# A minibinder against a helical proline and its surroundings

A proline set in a helix marked the binding site on the target, a DUF3291 domain-containing protein from a Xanthomonadales bacterium. Two helices of a 64-residue minibinder cradled its ring, while the binder's tail reached a largely hydrophobic patch nearby. Nothing was assayed, and all structures and effects on binding were predicted by a model.

Target: MYHLAQLNVARMTMPYEDPGMKDFIEALDPVNAAADRSPGFVWRLVSDHCEDPVLVEFEASGWLVNMSLWQDLESLRQFVTSPIHLSIMKRRAEWFAKWPEATMVLWWVEAGHIPAFSEALSRLEWLREHGPGARAFSFARPFEQPVSPVQYAGG

Starting binder: SGEMPIDFSEVPEEDKEENKETHKKLMEAHDKYEENPSEELDQQVRENVSKLLLYEALIKDFMI

Structure prediction before any mutation:
């Protein structure tokens, strides 16, 4: 059984503490709560308590990181296109820069696996270098989850 | 309020009028949702998104 992993990175145009970030920051709790209660939600990264040094350095260089796990692509799609999320997505240029290469990646992980940020960043880098494939893809070019091996009888 | 831009040039000609009407309904429901959120308006937005052609363009660059 597999879950869909998602990583999004966004280049902030001002520091997280800037008053211009206020509306974005205030939206985090309600939007995260909406994600938590969405059908098919599995897990999300809570970075404010993370001690992963790769993530800490990446965020310190001016990037916002969002990572989550979902049961399938449709579950993730339903959340991303929900009205609470669309309200923030349509204002993204107020807080984040356009970026010339992919800033979002999807990939499949075995159920129970929680990807480290370094794993997620490797998938994003693969997507940037090779384009969409079974190892890393996008909403526009999705790939099916791997077929699990048949469990042989024997108890 | 912002816009949810969709490039209708990629929509097949025979579907453009219906797709534009769906987009208009989506924007109207979403504007009302932003003024006074409710489960009914949440569902109306989701229903119109599900009918919208090329909606993947809305989500390709950003997720929170």
């Amino acid at each position: 059984m597999y879950h869909l992993a998602q990583l999004n990175v966004a280049r902030m145009t001002m520091p997280y503490e800037d008053p211009g970030m206020k509306d974005f920051i205030e939206a985090l709790d309600p939007v995260n709560a909406a994600a938590d209660r969405s059908p098919g939600f599995v897990w999300r990264l809570v970075s404010d308590h993370c001690e992963d040094p790769v993530l800490v350095e990446f965020e310190a260089s001016g990037w916002l990181v969002n990572m989550s796990l979902w049961q399938d692509l449709e579950s993730l799609r339903q959340f991303v296109t929900s009205p609470i999320h669309l309200s923030i997505m349509k204002r993204r240029a107020e807080w984040f820069a356009k970026w010339p290469e992919a800033t979002m990646v999807l990939w499949w992980v075995e159920a129970g696996h929680i990807p480290a940020f370094s794993e997620a960043l490797s998938r994003l880098e693969w997507l940037r270098e090779h384009g969409p494939g079974a190892r890393a893809f996008s909403f526009a070019r999705p790939f099916e989850q791997p077929v699990s091996p048949v469990q042989y009888a024997g108890g | 309020s912002g816009e949810m831009p969709i490039d209708f040039s990629e929509v097949p000609e025979e579907d453009k009028e219906e797709n534009k009407e769906t987009h208009k309904k989506l924007m109207e429901a979403h504007d009302k949702y932003e003024e006074n959120p409710s489960e009914e308006l949440d569902q109306q937005v989701r229903e119109n998104v599900s009918k919208l052609l090329l909606y993947e363009a809305l989500i390709k660059d950003f997720m929170i």

Each variant was built on and compared with the parent, the best design up to that point.

## The first helix

Binder Y33 lay against the proline, target P83. With Y33->E, the binder likely ranked far below the parent. No reliable pose emerged, perhaps because a charged carboxylate makes a poor cover for a nonpolar ring.

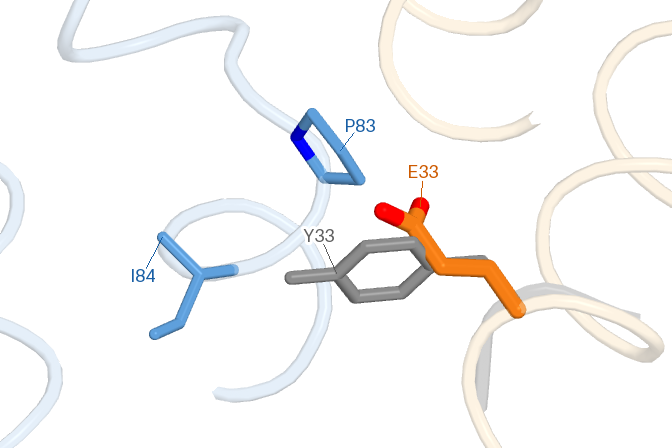
Y33->E overlaid on the parent's pose near target P83 and I84, with the old side chain gray, the new one orange and target residues blue. These views use one predicted model apiece and draw its polar contacts as dashes; only those that persist from model to model count as bonds in the text.

H30->K replaced a histidine that touched target P83, L86, S87 and K90 and hydrogen-bonded to S87 and the P83 backbone. Predicted binding suffered a large loss. The model could not place the binder confidently; lysine presumably missed the ring's fit and brought positive charge near K90.

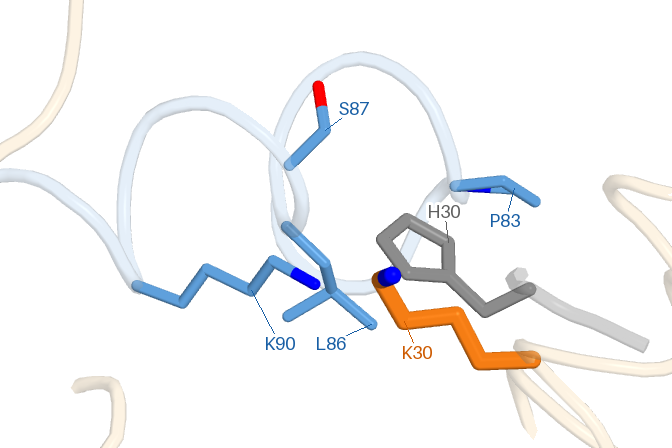
H30->K with target P83, L86, S87 and K90.

## The second and third helices

Binder K60 only grazed target M104. With K60->Q, computed binding came out stronger, and this variant became the parent. Glutamine merely brushed target R92, and binder I64 lost contacts with target N66 and H85. Removing a positive charge near R92 may have helped, but the contacts did not explain the gain.

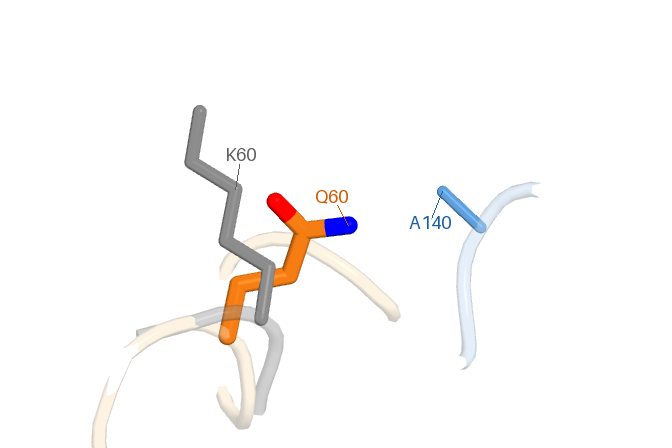
K60->Q with target A140.

Binder R46 hydrogen-bonded to the target Q78 backbone and leaned on S82. If R46->Q were made, binding would probably be severely compromised. No dependable pose remained, suggesting that glutamine was too short to serve.

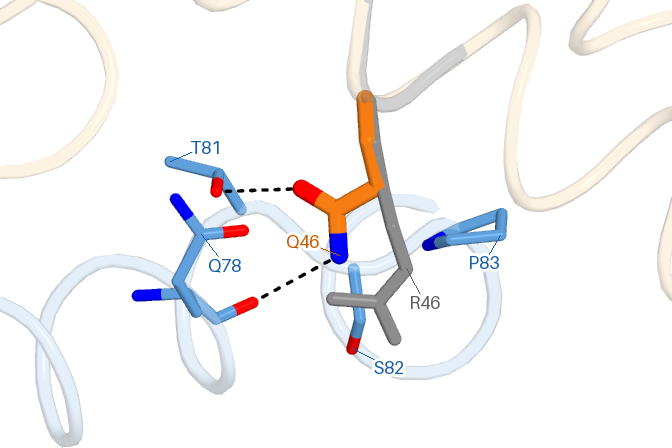
R46->Q with target Q78, T81, S82 and P83.

Binder D42 also bordered target P83. Under D42->Y, the interface was predicted to weaken. Tyrosine still touched P83, while binder R46 left target S82 and bonded to T81. The bulky ring may have disturbed its neighbor.

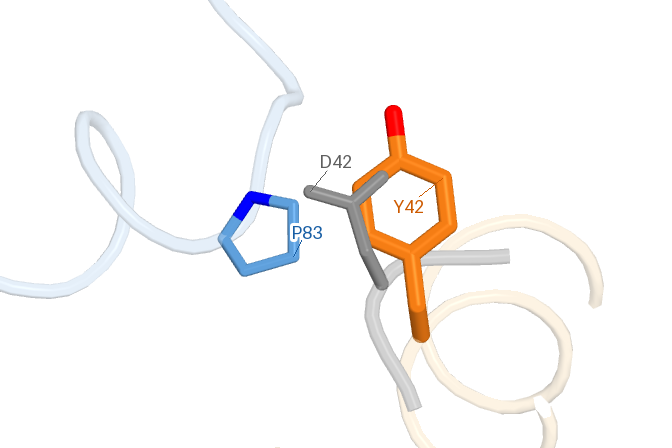
D42->Y with target P83.

Binder F62 nestled among target M89, R92 and F96. With F62->Y, the binder likely ranked below the parent. Tyrosine retained only R92, and binder D61 lost its backbone bond to target T103. The added hydroxyl probably suited this greasy pocket poorly.

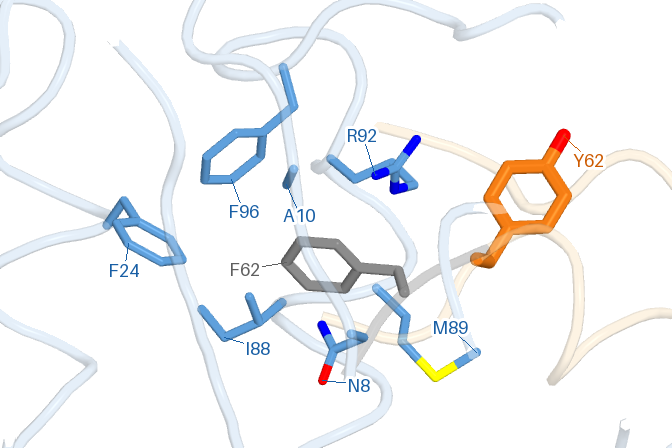
F62->Y with target N8, F24, M89, R92 and F96.

D42->L put a hydrophobic branch in place of the aspartate beside target P83. The computed result was a large loss relative to the parent, with no trustworthy pose. Taken with the tyrosine result, this hinted that the position preferred an acid, possibly to steady binder R46.

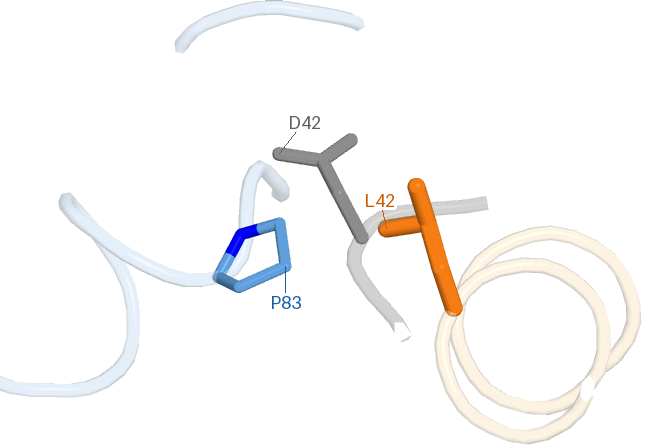
D42->L with target P83.

## The helical faces and the tail

Binder E34 hydrogen-bonded to target S87 and formed a salt bridge with K90. With E34->Y, modelled binding came out much weaker. Tyrosine rested on S87 but made neither polar link, and binder H30 lost its S87 bond too. The missing charge was a plausible cause.

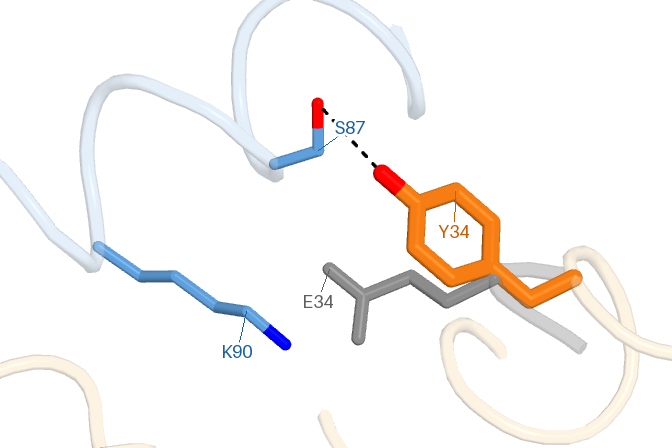
E34->Y with target S87 and K90.

Y33->F and F62->Y together altered the rings against target P83 and against M89, R92 and F96, respectively. Binding would probably be badly compromised by the pair. F33 still covered P83, while Y62 lost F96. Since F62->Y alone cost less, the Y33 hydroxyl seemed to matter, although no contact showed why.

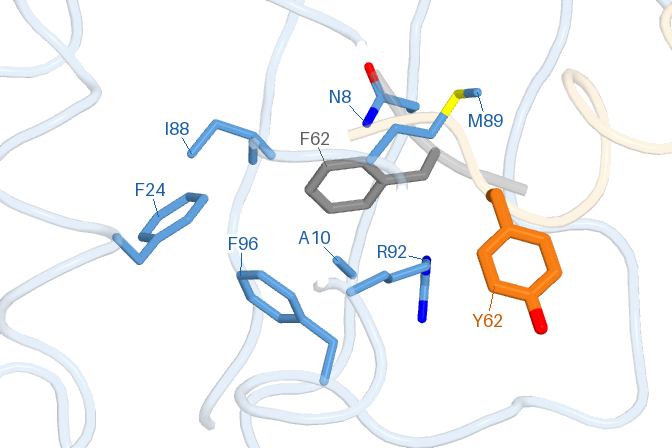
F62->Y with target N8, F24, M89, R92 and F96.

R46->K kept the charge of the arginine that met target Q78 and S82. The interface was predicted to become far weaker, and no convincing pose was found. Charge alone apparently could not replace arginine's reach and broad hydrogen-bonding head.

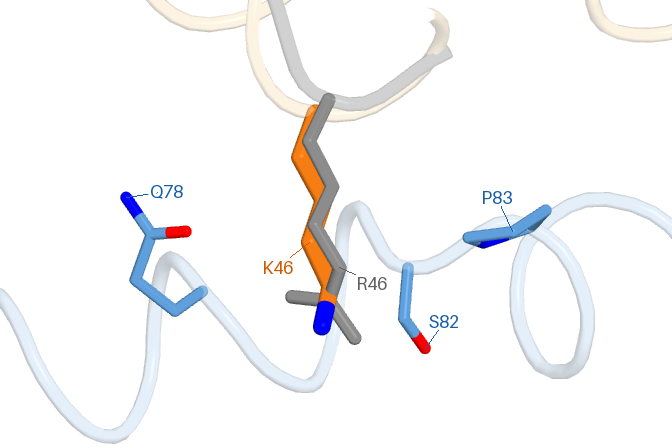
R46->K with target Q78, S82 and P83.

D42->E lengthened the acid beside target P83. It came with M63->F, replacing a methionine that touched target Q6, W70, L76, F79, V80 and H85 and made backbone bonds to N8 and N66. The binder likely ranked far above the parent, and both substitutions were carried forward.

The pose shifted. E42 stayed on P83, while F63 settled against target N8, V80, M104 and F139, its backbone bonding to R92. Binder L26 and M27 gained target L86, though H30 and E34 gave up their S87 bonds. Better hydrophobic packing may explain the gain, but neither substitution was tested alone.

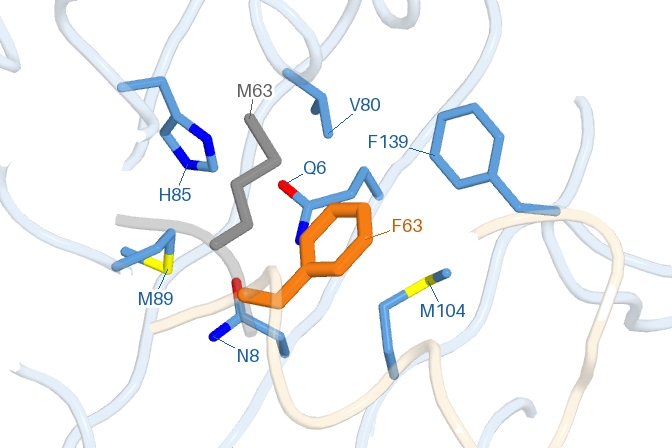
M63->F with target Q6, N8, V80, M104 and F139.

E34->P removed the glutamate still paired with target K90. Predicted binding showed a large loss, and the binder had no well-defined placement. Besides forfeiting the salt bridge, as tyrosine had, proline probably distorted the helix.

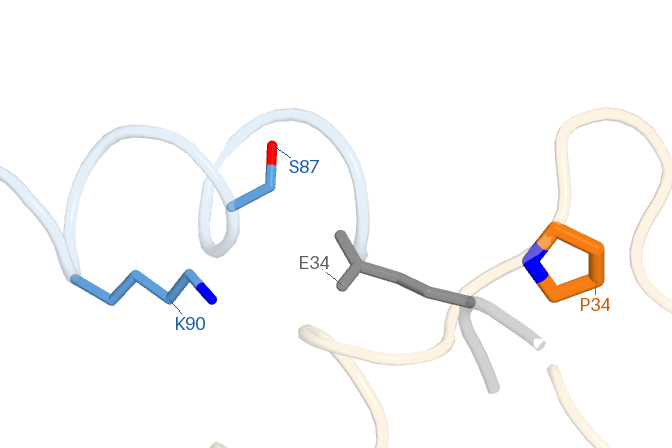
E34->P with target S87 and K90.

## The third helix and its neighbors

Binder Q60 now touched target T103, hydrogen-bonded to the W99 and E101 backbones, and bonded through its own backbone to R92. With Q60->E, computed binding came out far weaker. The pose moved, taking glutamate to target M104, S138, F139 and A140. Unlike an amide, a carboxylate cannot donate hydrogen bonds to backbone carbonyls, and E101 may also have repelled it.

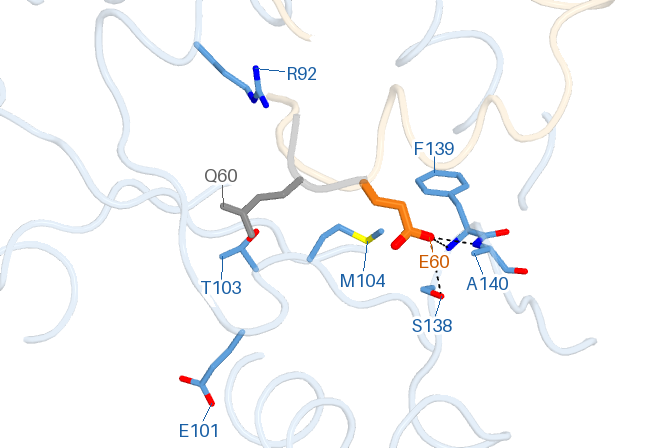
Q60->E with target R92, E101, T103, M104, S138, F139 and A140.

Binder A57 had only a glancing contact with target K98. If A57->Y were made, binding would probably be greatly impaired. Tyrosine found no lasting partner, the pose changed, and binder M4 and M27 lost packing on the target. The larger side chain may not have fitted the parent's arrangement.

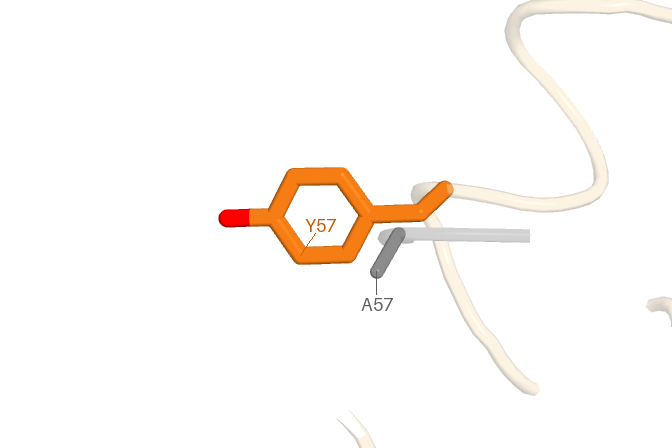
A57->Y, with no target residue close enough to draw.

I59->W enlarged a residue seated on target M104, F139 and A140, while Q60->H replaced the glutamine bonded to W99 and E101. The modelled interface became much weaker. W59 kept only F139, H60 made faint contacts, and binder F63 lost its bond to target R92. Either substitution could have been responsible.

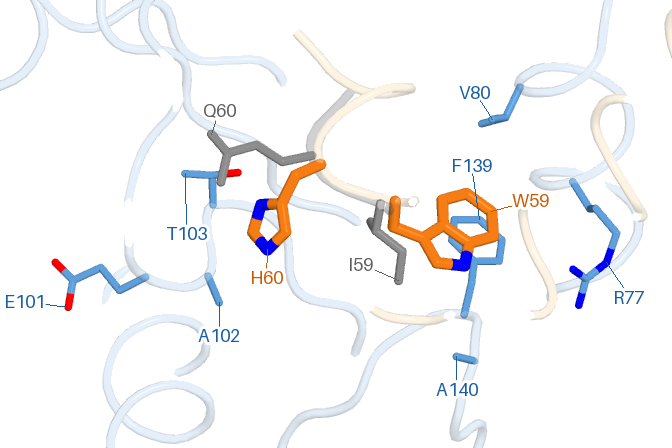
I59->W and Q60->H with target V80, E101, T103, F139 and A140.

R46->E reversed the charge of an arginine now bonded to target Q78 and T81, and L53->A trimmed a leucine resting on target F139. The binder likely ranked far below the parent. In a shifted pose, E46 scarcely reached target P83 and A53 held no stable contact. This matched the earlier arginine replacements, though the leucine's share could not be separated.

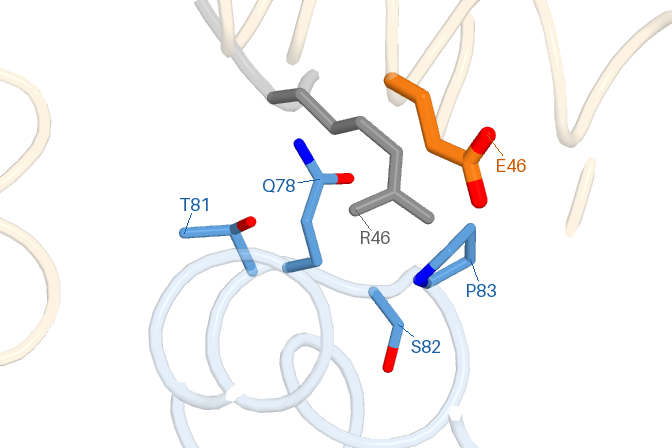
R46->E with target Q78, T81, S82 and P83.

D61->Y removed an aspartate salt-bridged to target K98. The predicted result was a gain over the parent, and the substitution was kept. Tyrosine only skimmed target M89, R92 and K98, but binder D7 took over the salt bridge and Q60 packed against K98. The benefit may therefore have been indirect.

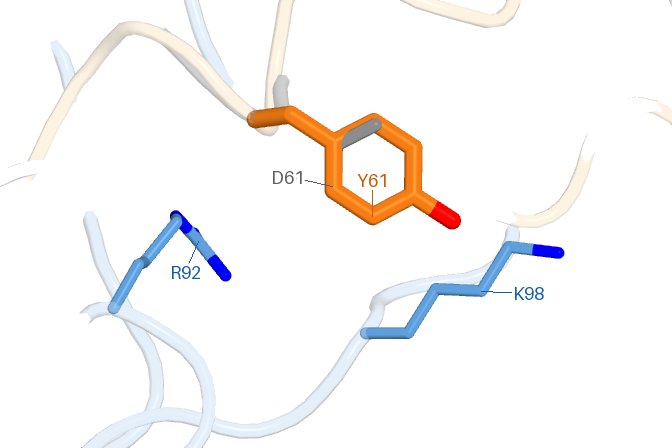
D61->Y with target R92 and K98.

## The interface as a whole

The best design carried D42->E, K60->Q, D61->Y and M63->F. It was predicted to bind far better than the start, with a confidently modelled interface.

Final binder: SGEMPIDFSEVPEEDKEENKETHKKLMEAHDKYEENPSEELEQQVRENVSKLLLYEALIQYFFI

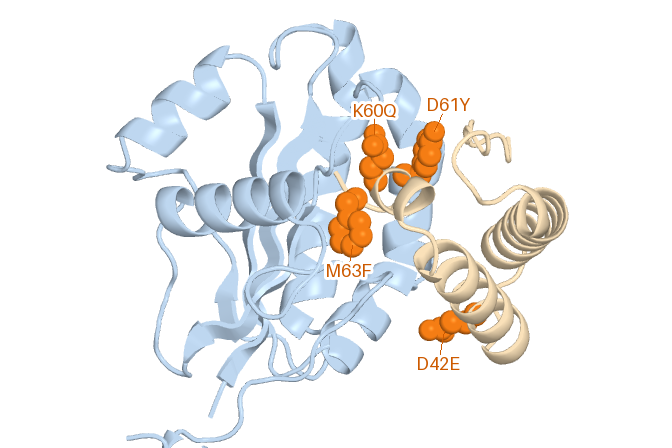
The final complex, with the target pale blue, the binder pale orange and side chains that differ from the start as orange spheres.

Around target P83, the predictions favored histidine at binder position 30, tyrosine at 33 and an acid at 42. They also favored arginine at 46, bonding to target Q78 and T81, and glutamate at 34, facing K90. Even the conservative R46->K was disfavored, as were proline at 34 and leucine or tyrosine at 42.

At the tail end, they favored hydrophobic cover for target V80, M104 and F139, supplied by binder I59 and F63, although F63 was only tested alongside E42. Position 60 did best with a neutral amide, and 61 preferred tyrosine to aspartate. The changes to avoid there were bulk at 57, charge at 60 and, at least in the earlier pose, a hydroxyl on the ring at 62.